The target is a nucleotidyltransferase domain-containing protein from Heliorestis convoluta.

Target sequence: MLPYEKDINKIRSQLIEKFNPIDIILFGSCAKKRVRRGSDIDLCIIISTKNKRETTMEMYLAIESDIDIDFVLFTPDEWLTYKEDLTTFAGLIHRTGVSILDRYSEI

Starting antibody Fv, with heavy and light chains each numbered sequentially: VH: QVQLQQPGAELVKPGASVKLSCKASGYISTSDLFHWVKQRPGRGLEWIGRIRFDSGFTKYNEKFKSKATLTVDKPSSTAYMQLSSLTSEDSAVYYCAREIVSGGKLSHYWGQGTTLTVSS VL: QAVVTQESALTTSPGETVTLTCRSSTGAVADKMFANWVQEKPDHLFTGLIGGTSNRIPGVPARFSGSLIGDKAALTITGAQTEDEAIYFCALLYKKHLVFGGGTKLTVL

Computed backbone of the complex, before any changes:
């Protein structure tokens, strides 16, 4: 079973319903399958927004989860600009993360 | 006007339970959160937990997980906190605070608090 | 467990600018900690001042402002007034858990 599978799919459903993101990318310890008690769920959200700080705040407050979540937001233009640059955080996420815009499962 | 109505005082016996209320006036958005805070003299403020009004989803301070239960009643626009197995350590003023987020801007509004006295 | 630290007491005078600070035991205060500020006046009167670092809540006087300064969250009162004598609490959000500071008693003489 994938780490936090039920929790991640509940979070995914809320994000799609409330924010309609372009992509949701799981990264960090869950993507590496190195989850410990107290590990966060790290999510990168590709989303059209005029103010990333405000949208990030709204996500922290709106998304319900028993497991702590860390959000990182990129606009589509930022993502396209940086995802292939291995010296950037976007590049790291693109290389090591897994898209979960479709359901998070082992298939 | 954002207003939160709480009873001024509650007197209860040790070992009992009590259900404290926090009634909101005006329109409540689906995203509004209701927080509960404990204040004892010389002890500052302790966050107990919060509840999302529309879904009933809760998050608790670990210290209070076995003590407090948060609920909402949508028809009456009222948030509740039940405190169980009361002891003298539960004597305090309990506040509700309503958190409203609009356009990424956070506002918070406080009730006047309920003074809970746990006494034989 | 994270600890939020505030000055225990500060003294200022009418017309002066005073800054109250809010420090996190886990490191620099970040925007995602959504620093909140609330004022307590006598008889348990709590009034929200600042939400999410810098958002002045509607109805709060313009002399109150919130910011991040260095590693700390800050509440600045520009042109303090005698009615600003109160206790000021900050609260920081650690993921989903809110932690209050011990409060700063501001005296305006």
């Amino acid at each position: 079973m994938l780490p936090y599978e039920k929790d991640i799919n509940k979070i995914r459903s809320q994000l799609i319903e409330k924010f309609n993101p372009i992509d949701i990318i799981l990264f960090g310890s869950c993507a590496k399958k190195r989850v410990r008690r107290g590990s966060d769920i790290d999510l990168c959200i590709i989303i059209s927004t005029k103010n990333k700080r405000e949208t990030t705040m709204e996500m922290y407050l709106a998304i319900e989860s028993d497991i702590d979540i860390d959000f990182v937001l990129f606009t589509p233009d930022e993502w396209l600009t940086y995802k292939e640059d291995l010296t950037t955080f976007a590049g790291l996420i693109h290389r090591t993360g897994v898209s979960i815009l479709d359901r998070y499962s082992e298939i | 006007q954002v207003q939160l109505q709480q009873p001024g005082a509650e007197l209860v016996k040790p070992g009992a339970s009590v259900k404290l209320s926090c009634k909101a006036s005006g329109y409540i958005s689906t995203s509004d959160l209701f927080h509960w805070v404990k204040q004892r003299p010389g002890r500052g403020l302790e966050w107990i937990g919060r509840i999302r009004f529309d879904s009933g989803f809760t998050k608790y301070n670990e210290k209070f997980k076995s003590k407090a239960t948060l609920t909402v009643d949508k028809p009456s626009s009222t948030a509740y906190m039940q405190l169980s197995s009361l002891t003298s350590e539960d004597s305090a003023v309990y506040y509700c605070a309503r958190e409203i987020v609009s356009g990424g801007k956070l506002s918070h509004y406080w009730g006047q608090g309920t003074t809970l006295t746990v006494s034989s | 467990q994270a600890v939020v630290t505030q000055e225990s007491a500060l003294t200022t005078s009418p017309g002066e600018t005073v800054t109250l600070t809010c420090r996190s035991s886990t490191g620099a205060v970040a925007d995602k900690m959504f620093a909140n500020w609330v004022q307590e006046k006598p008889d348990h009167l709590f009034t929200g001042l600042i939400g999410g670092t810098s958002n002045r809540i509607p109805g709060v006087p313009a002399r109150f402002s919130g910011s991040l300064i260095g590693d700390k969250a800050a509440l600045t009162i520009t042109g303090a007034q005698t009615e600003d004598e109160a206790i000021y609490f900050c609260a920081l959000l650690y993921k989903k858990h809110l932690v209050f500071g011990g409060g700063t008693k501001l005296t305006v003489l």

All structures and binding effects here are computed rather than measured, and they may be mistaken.

Q: How do heavy L33I, light L93M and light H97R together alter recognition of the target?

A: Predicted recognition improves, and this mutant becomes the parent. None of the old side chains keeps a lasting contact. Now light M93 rests against the target's helical L61, light R97 forms a salt bridge with target D68, and heavy I33 grazes target E64. Heavy K59 also engages target S65 and D68, and light K96 pairs with target E64. Added hydrophobic contact and charge pairing are plausible reasons, but no single substitution can take the credit.

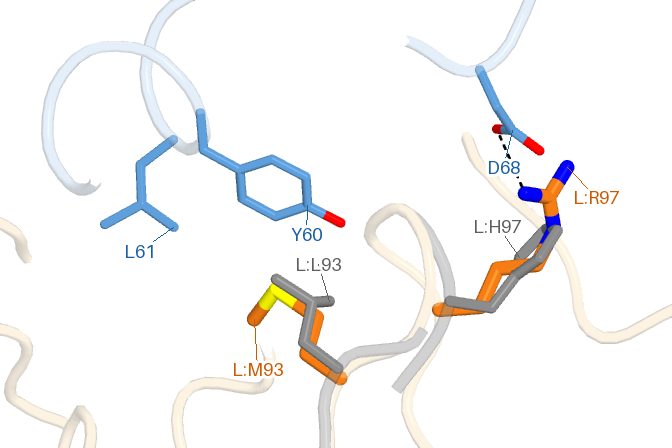
Light L93M and H97R with target Y60, L61 and D68, with old side chains gray, new ones orange and target residues blue. Here and below, any dashes link polar atoms that lie close in one sampled model; the description keeps to bonds found in a majority of the models.

Q: Is the heavy R52F mutant worse at binding than the parent?

A: Yes, it is predicted to be far worse. Heavy R52, in CDR-H2, hydrogen-bonds to the backbone of target L61, lies against A62 and E64, and forms a salt bridge with E64. Phenylalanine has neither the charge nor the hydrogen-bond donors for this job. The mutant cannot be placed reliably on the target, so arginine stays.

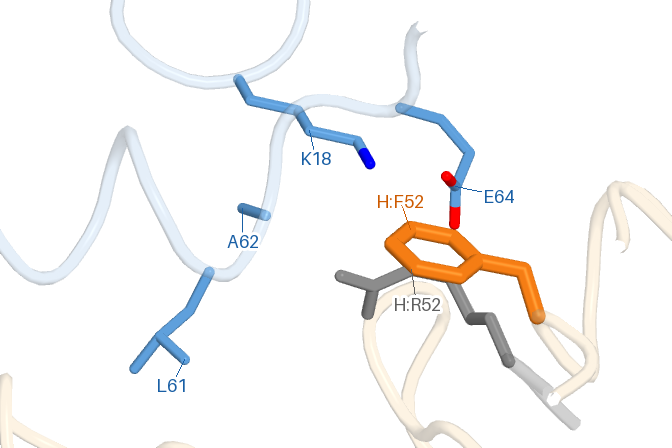
Heavy R52F with target K18, L61, A62 and E64.

Q: Before heavy R52Y goes on an order sheet, does it hurt binding?

A: Yes, predicted binding suffers badly, and the parent stands. Tyrosine keeps a hydrogen bond to the target L61 backbone and still touches E64, but the salt bridge and the A62 contact disappear. So does the bond from the heavy G104 backbone to target E58. A hydrogen-bond donor alone seems insufficient here, which points to arginine's charge and shape.

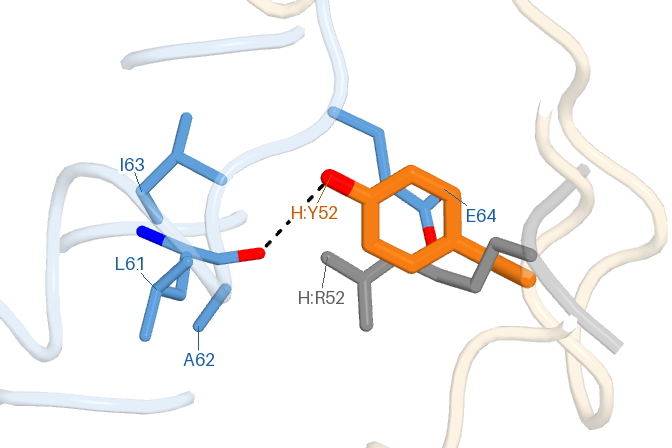
Heavy R52Y with target L61, A62, I63 and E64.

Q: Does light F34L weaken or strengthen the association with the target?

A: It greatly weakens the modelled association and is dropped. Light F34, in CDR-L1, spreads across M57, Y60 and L61 on the target helix, whereas leucine reaches only M57. Light K96 also loses its salt bridge with target E64. Both side chains are hydrophobic, so the broad, flat ring is probably what suits this patch.

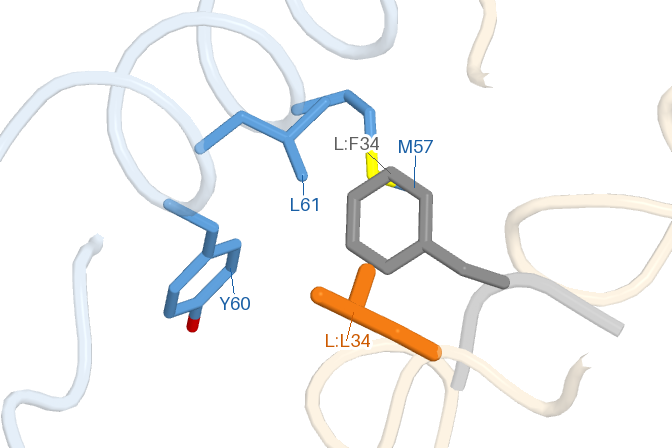
Light F34L with target M57, Y60 and L61.

Q: Rank light K32W against the parent: which binds more strongly?

A: Neither; they look equivalent in the prediction, and lysine is kept. The salt bridge from light K32 to target D70 gives way to a ring lying against target T56 and Y60. Light K95 gains a hydrogen bond to the target I69 backbone, while heavy R52 loses contact with target A62 and heavy G104 with target E58. The gains and losses may simply cancel.

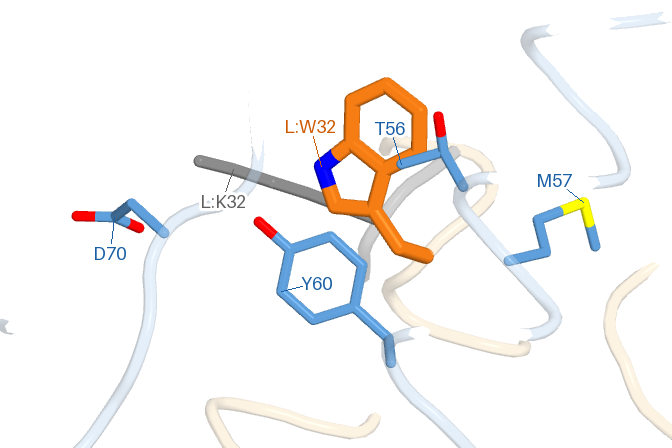
Light K32W with target T56, M57, Y60 and D70.

Q: What does heavy K59H do to recognition of the target?

A: Predicted recognition is about the same, so the parent remains. Heavy K59 bonds to the backbone of target S65 and pairs with D68, while the shorter, mostly neutral histidine only brushes that loop. Light K95 and R97 also lose their salt bridges to target D40 and D68. The contacts do not explain why so much loss costs so little, though these pairs may be individually dispensable.

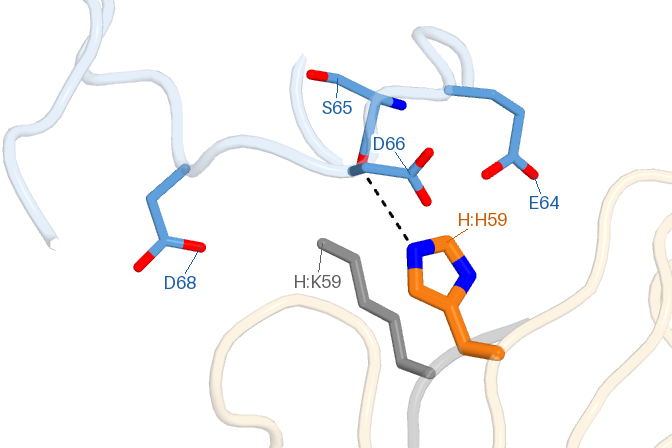
Heavy K59H with target E64, S65, D66 and D68.

Q: Is a mutant with heavy G104I, light G52L and light K95D a poorer binder than the parent?

A: Yes, far poorer by prediction, and all are discarded. In the parent, the heavy G104 backbone bonds to target E58, light G52 skims target R53 and M57, and light K95 pairs with target D40 while touching D68. The mutant has no trustworthy binding arrangement to inspect. Bulk replacing glycine could crowd the helix, and aspartate could repel the target's aspartates, but the causes cannot be separated.

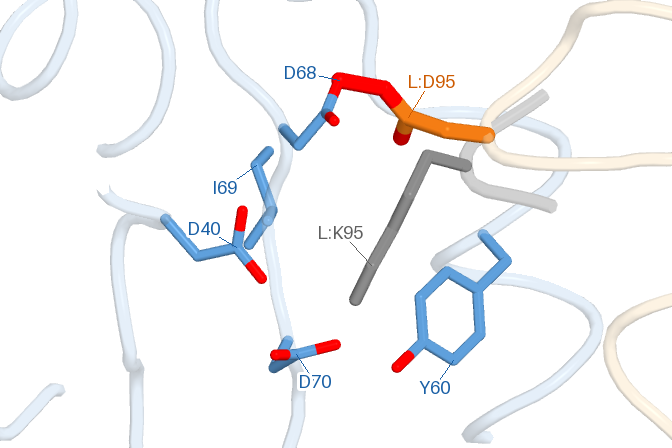
Light K95D with target D40, Y60, D68, I69 and D70.

Q: Would light K96Q hurt binding to the target?

A: No, it is predicted to help, and it joins the parent. Light K96, in CDR-L3, bonds to the backbone of target Y60 and I63 and pairs with E64. Glutamine keeps the backbone bonds, gives up the salt bridge and settles against Y60. A neutral amide may fit the end of this helix with a smaller cost for shedding water. Elsewhere, heavy I33 meets target L61, heavy R50 loses its pairing with target E64, and heavy D54 comes close to that same negative charge.

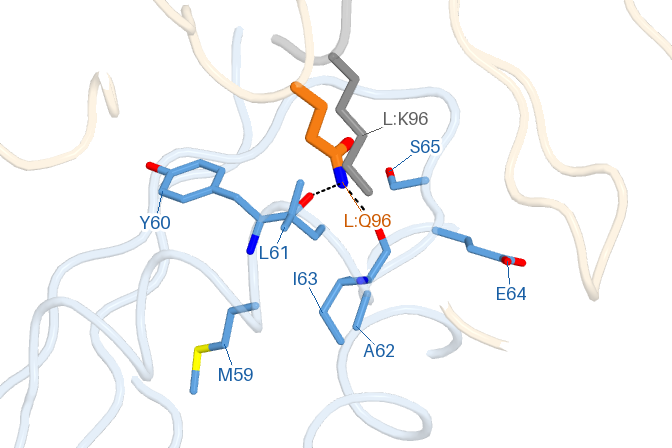
Light K96Q with target residues M59 through S65.

Q: Does heavy R50I loosen or tighten the association?

A: It does neither in the model and is not carried forward. Heavy R50 donates a hydrogen bond to the target L61 backbone, and isoleucine makes no persistent contact. That bond appears expendable, in sharp contrast to the role of nearby heavy R52.

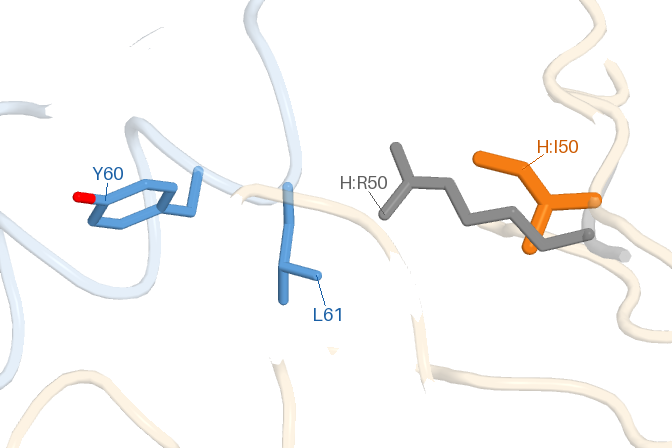
Heavy R50I with target Y60 and L61.

Q: Between light G52W and the parent, which binds more strongly?

A: The parent is predicted to bind more strongly and is retained. Light G52, in CDR-L2, bonds through its backbone to target R53. Tryptophan trades that bond for contact with target E54, M57 and E58. Some neighbors gain contacts, but heavy L106 leaves target M57 and light K32 leaves target Y60. A large ring beside acidic residues may disturb the fit more than it adds.

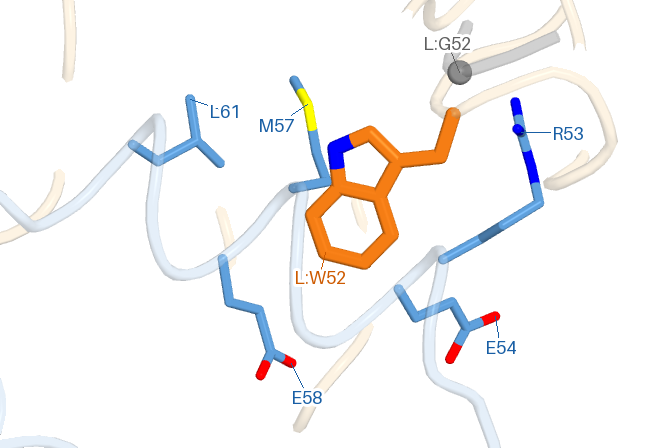
Light G52W with target R53, E54, M57, E58 and L61.

Q: How does recognition change with heavy E99Y, light G52A and light R97G?

A: Computed recognition is essentially unchanged, and none is adopted. Heavy position 99 loses a faint contact with target L61, and light position 97 loses its salt bridge to target D68. Light A52 touches target M57 instead of bonding to R53, which now bonds to the backbone of light A30 and M33. Alanine may fit where tryptophan is too large, although offsetting effects could be hidden in the combination.

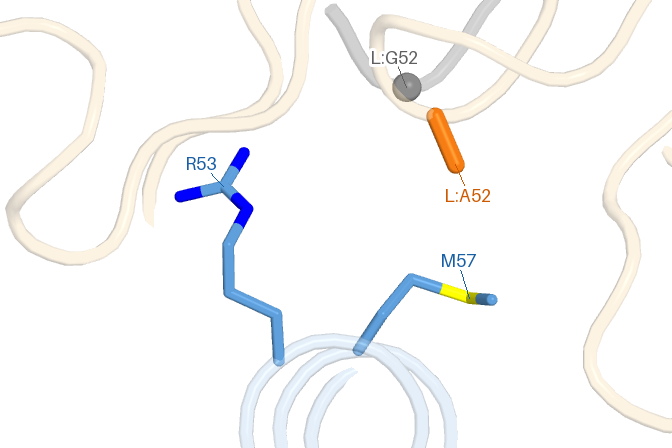
Light G52A with target R53 and M57.

Q: Does the heavy D54Y mutant bind less well than the parent?

A: No, it is predicted to bind better and becomes the new parent. Heavy D54 sits near target E64, negative beside negative, while tyrosine has no lasting contact with the target. Heavy R52 now lies against target A62 and bonds to its backbone, and is no longer close to the positive target K18. Heavy G104 regains its bond to target E58, though heavy I33 leaves target L61. The benefit probably comes from relieving repulsion and letting neighbors settle.

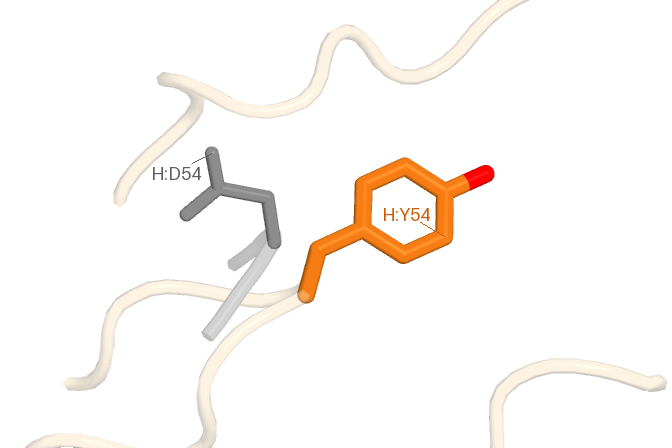
Heavy D54Y, with no target residue near enough to be drawn.

Q: Before ordering heavy R52L, heavy G104N and light A30Y together, should we expect binding to suffer?

A: Yes, predicted binding suffers severely, and the parent is kept. Leucine cannot reproduce the bonds from heavy R52 to the target L61 and A62 backbone, or its salt bridge with E64. In the parent, heavy G104 and light A30 also bond through their backbones to target E58 and R53, respectively. No dependable complex emerges for the mutant. Losing arginine could suffice, given the earlier results, but the other substitutions may contribute.

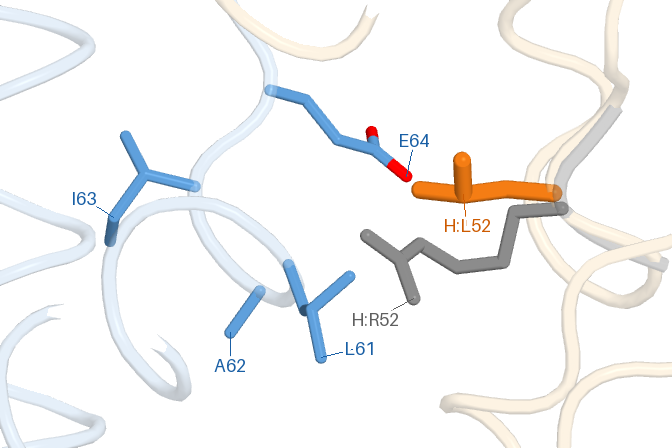
Heavy R52L, laid onto the parent's pose, with target L61, A62, I63 and E64.

Q: Does heavy R52E make the association weaker or stronger?

A: Much weaker, according to the model, so it is rejected. Glutamate holds none of arginine's contacts with target L61, A62 and E64, and the antibody moves on the target. Heavy K59 switches from target D68 to E64, and light D31 pairs with target R53, but these do not compensate. An acid is presumably ill suited to a site lined with backbone carbonyls and a glutamate.

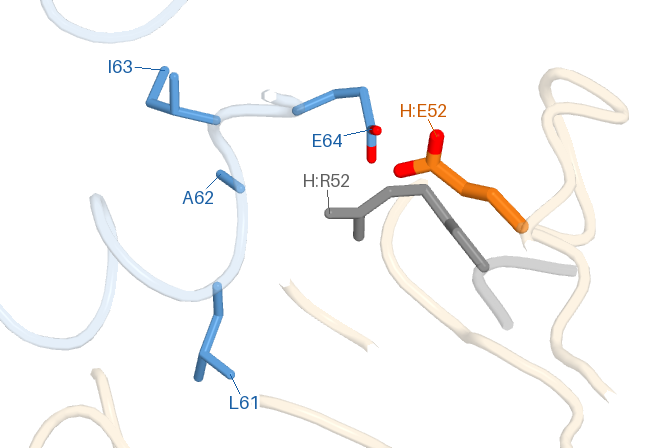
Heavy R52E with target L61, A62, I63 and E64.

Q: Which ranks as the stronger binder, the parent or a mutant with heavy S55A, light V29L and light T53V?

A: The parent comes out stronger in the prediction and stays. Alanine removes the hydrogen bond from heavy S55 to target E64. Valine removes the one from light T53 to target R53, leaving only a glancing contact, and light position 29 loses its slight touch on that arginine. Heavy R50 gains a salt bridge with target E64. The missing hydroxyls are plausible causes, though neither is tested alone.

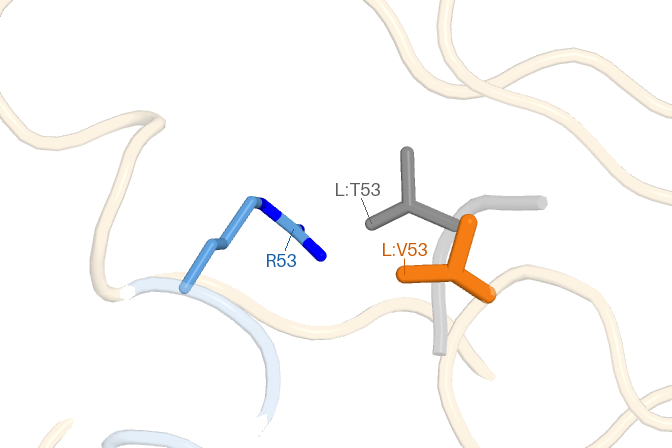
Light T53V with target R53.

Q: How does heavy I100M affect recognition?

A: Predicted recognition stays about level, and isoleucine remains. Although this position is in CDR-H3, neither side chain maintains contact with the target, so exchanging one hydrophobic residue for another probably has little to act on.

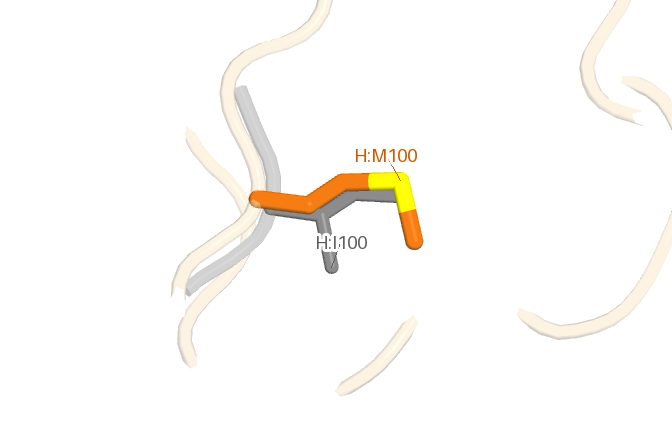
Heavy I100M, with no target residue within drawing range.

Q: Is a mutant carrying heavy S55P, heavy V101I and light A30D worse at binding than the parent?

A: Yes, it is computed to be far worse and is set aside. Heavy I101 meets target L61 more fully than valine does, but heavy P55 loses the hydrogen bond to target E64, and light D30 loses the backbone bond to target R53. The antibody repositions, giving up contacts from heavy F57, K59 and L106 while gaining others. Proline may distort CDR-H2, but the blame cannot be assigned to one substitution.

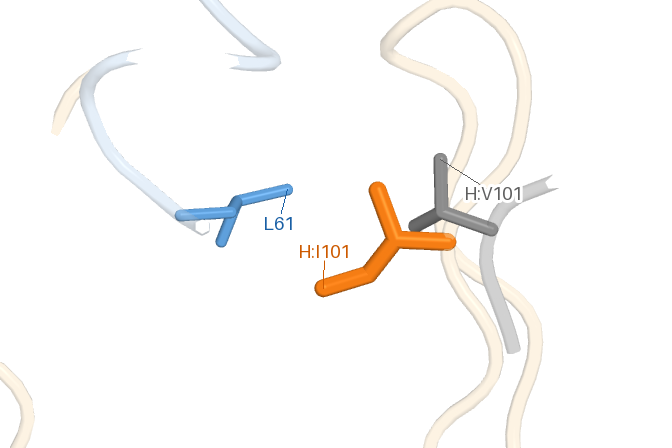
Heavy V101I with target L61.

The best design is the parent formed by adding heavy D54Y. It also carries heavy L33I and light L93M, K96Q and H97R, and is predicted to bind far better than the starting antibody, with a confidently modelled interface.

Final sequence: VH: QVQLQQPGAELVKPGASVKLSCKASGYISTSDIFHWVKQRPGRGLEWIGRIRFYSGFTKYNEKFKSKATLTVDKPSSTAYMQLSSLTSEDSAVYYCAREIVSGGKLSHYWGQGTTLTVSS VL: QAVVTQESALTTSPGETVTLTCRSSTGAVADKMFANWVQEKPDHLFTGLIGGTSNRIPGVPARFSGSLIGDKAALTITGAQTEDEAIYFCALMYKQRLVFGGGTKLTVL

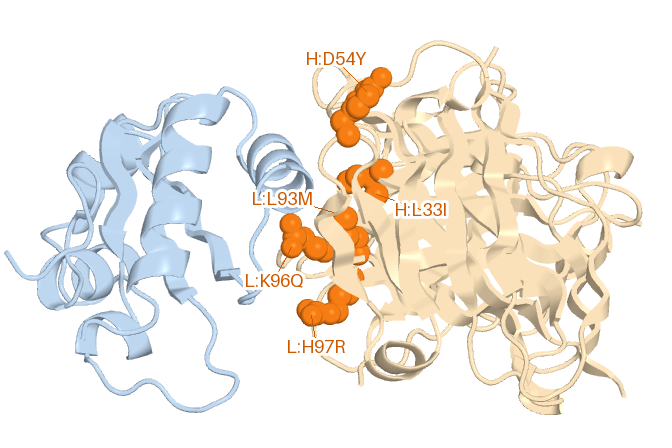
The final complex, with the target pale blue, the binder pale orange and side chains that differ from the start as orange spheres.

So what does this target want? The predictions favor, above all, arginine at heavy 52, bonding to the backbone of target L61 and A62 and pairing with E64. Around it they favor a neutral residue at heavy 54, tyrosine being the one tried, and the amide of glutamine at light 96 against the backbone of target Y60 and I63. The hydrophobic face of the target helix suits phenylalanine at light 34, which ends up against R53, T56 and M57, accompanied by heavy L106 on M57 and light M93 on L61.

The hydroxyls of heavy S55 and light T53 and the glycine at heavy 104 look worth keeping, though that evidence comes only from combined substitutions. Positive side chains at heavy 59 and light 32, 95 and 97 complement target D40, D68 and D70, yet these salt bridges can be lost with little predicted cost. The predictions argue against replacing heavy R52, shrinking light F34 to leucine, putting a bulky residue at light 52, or placing an acid beside target E64.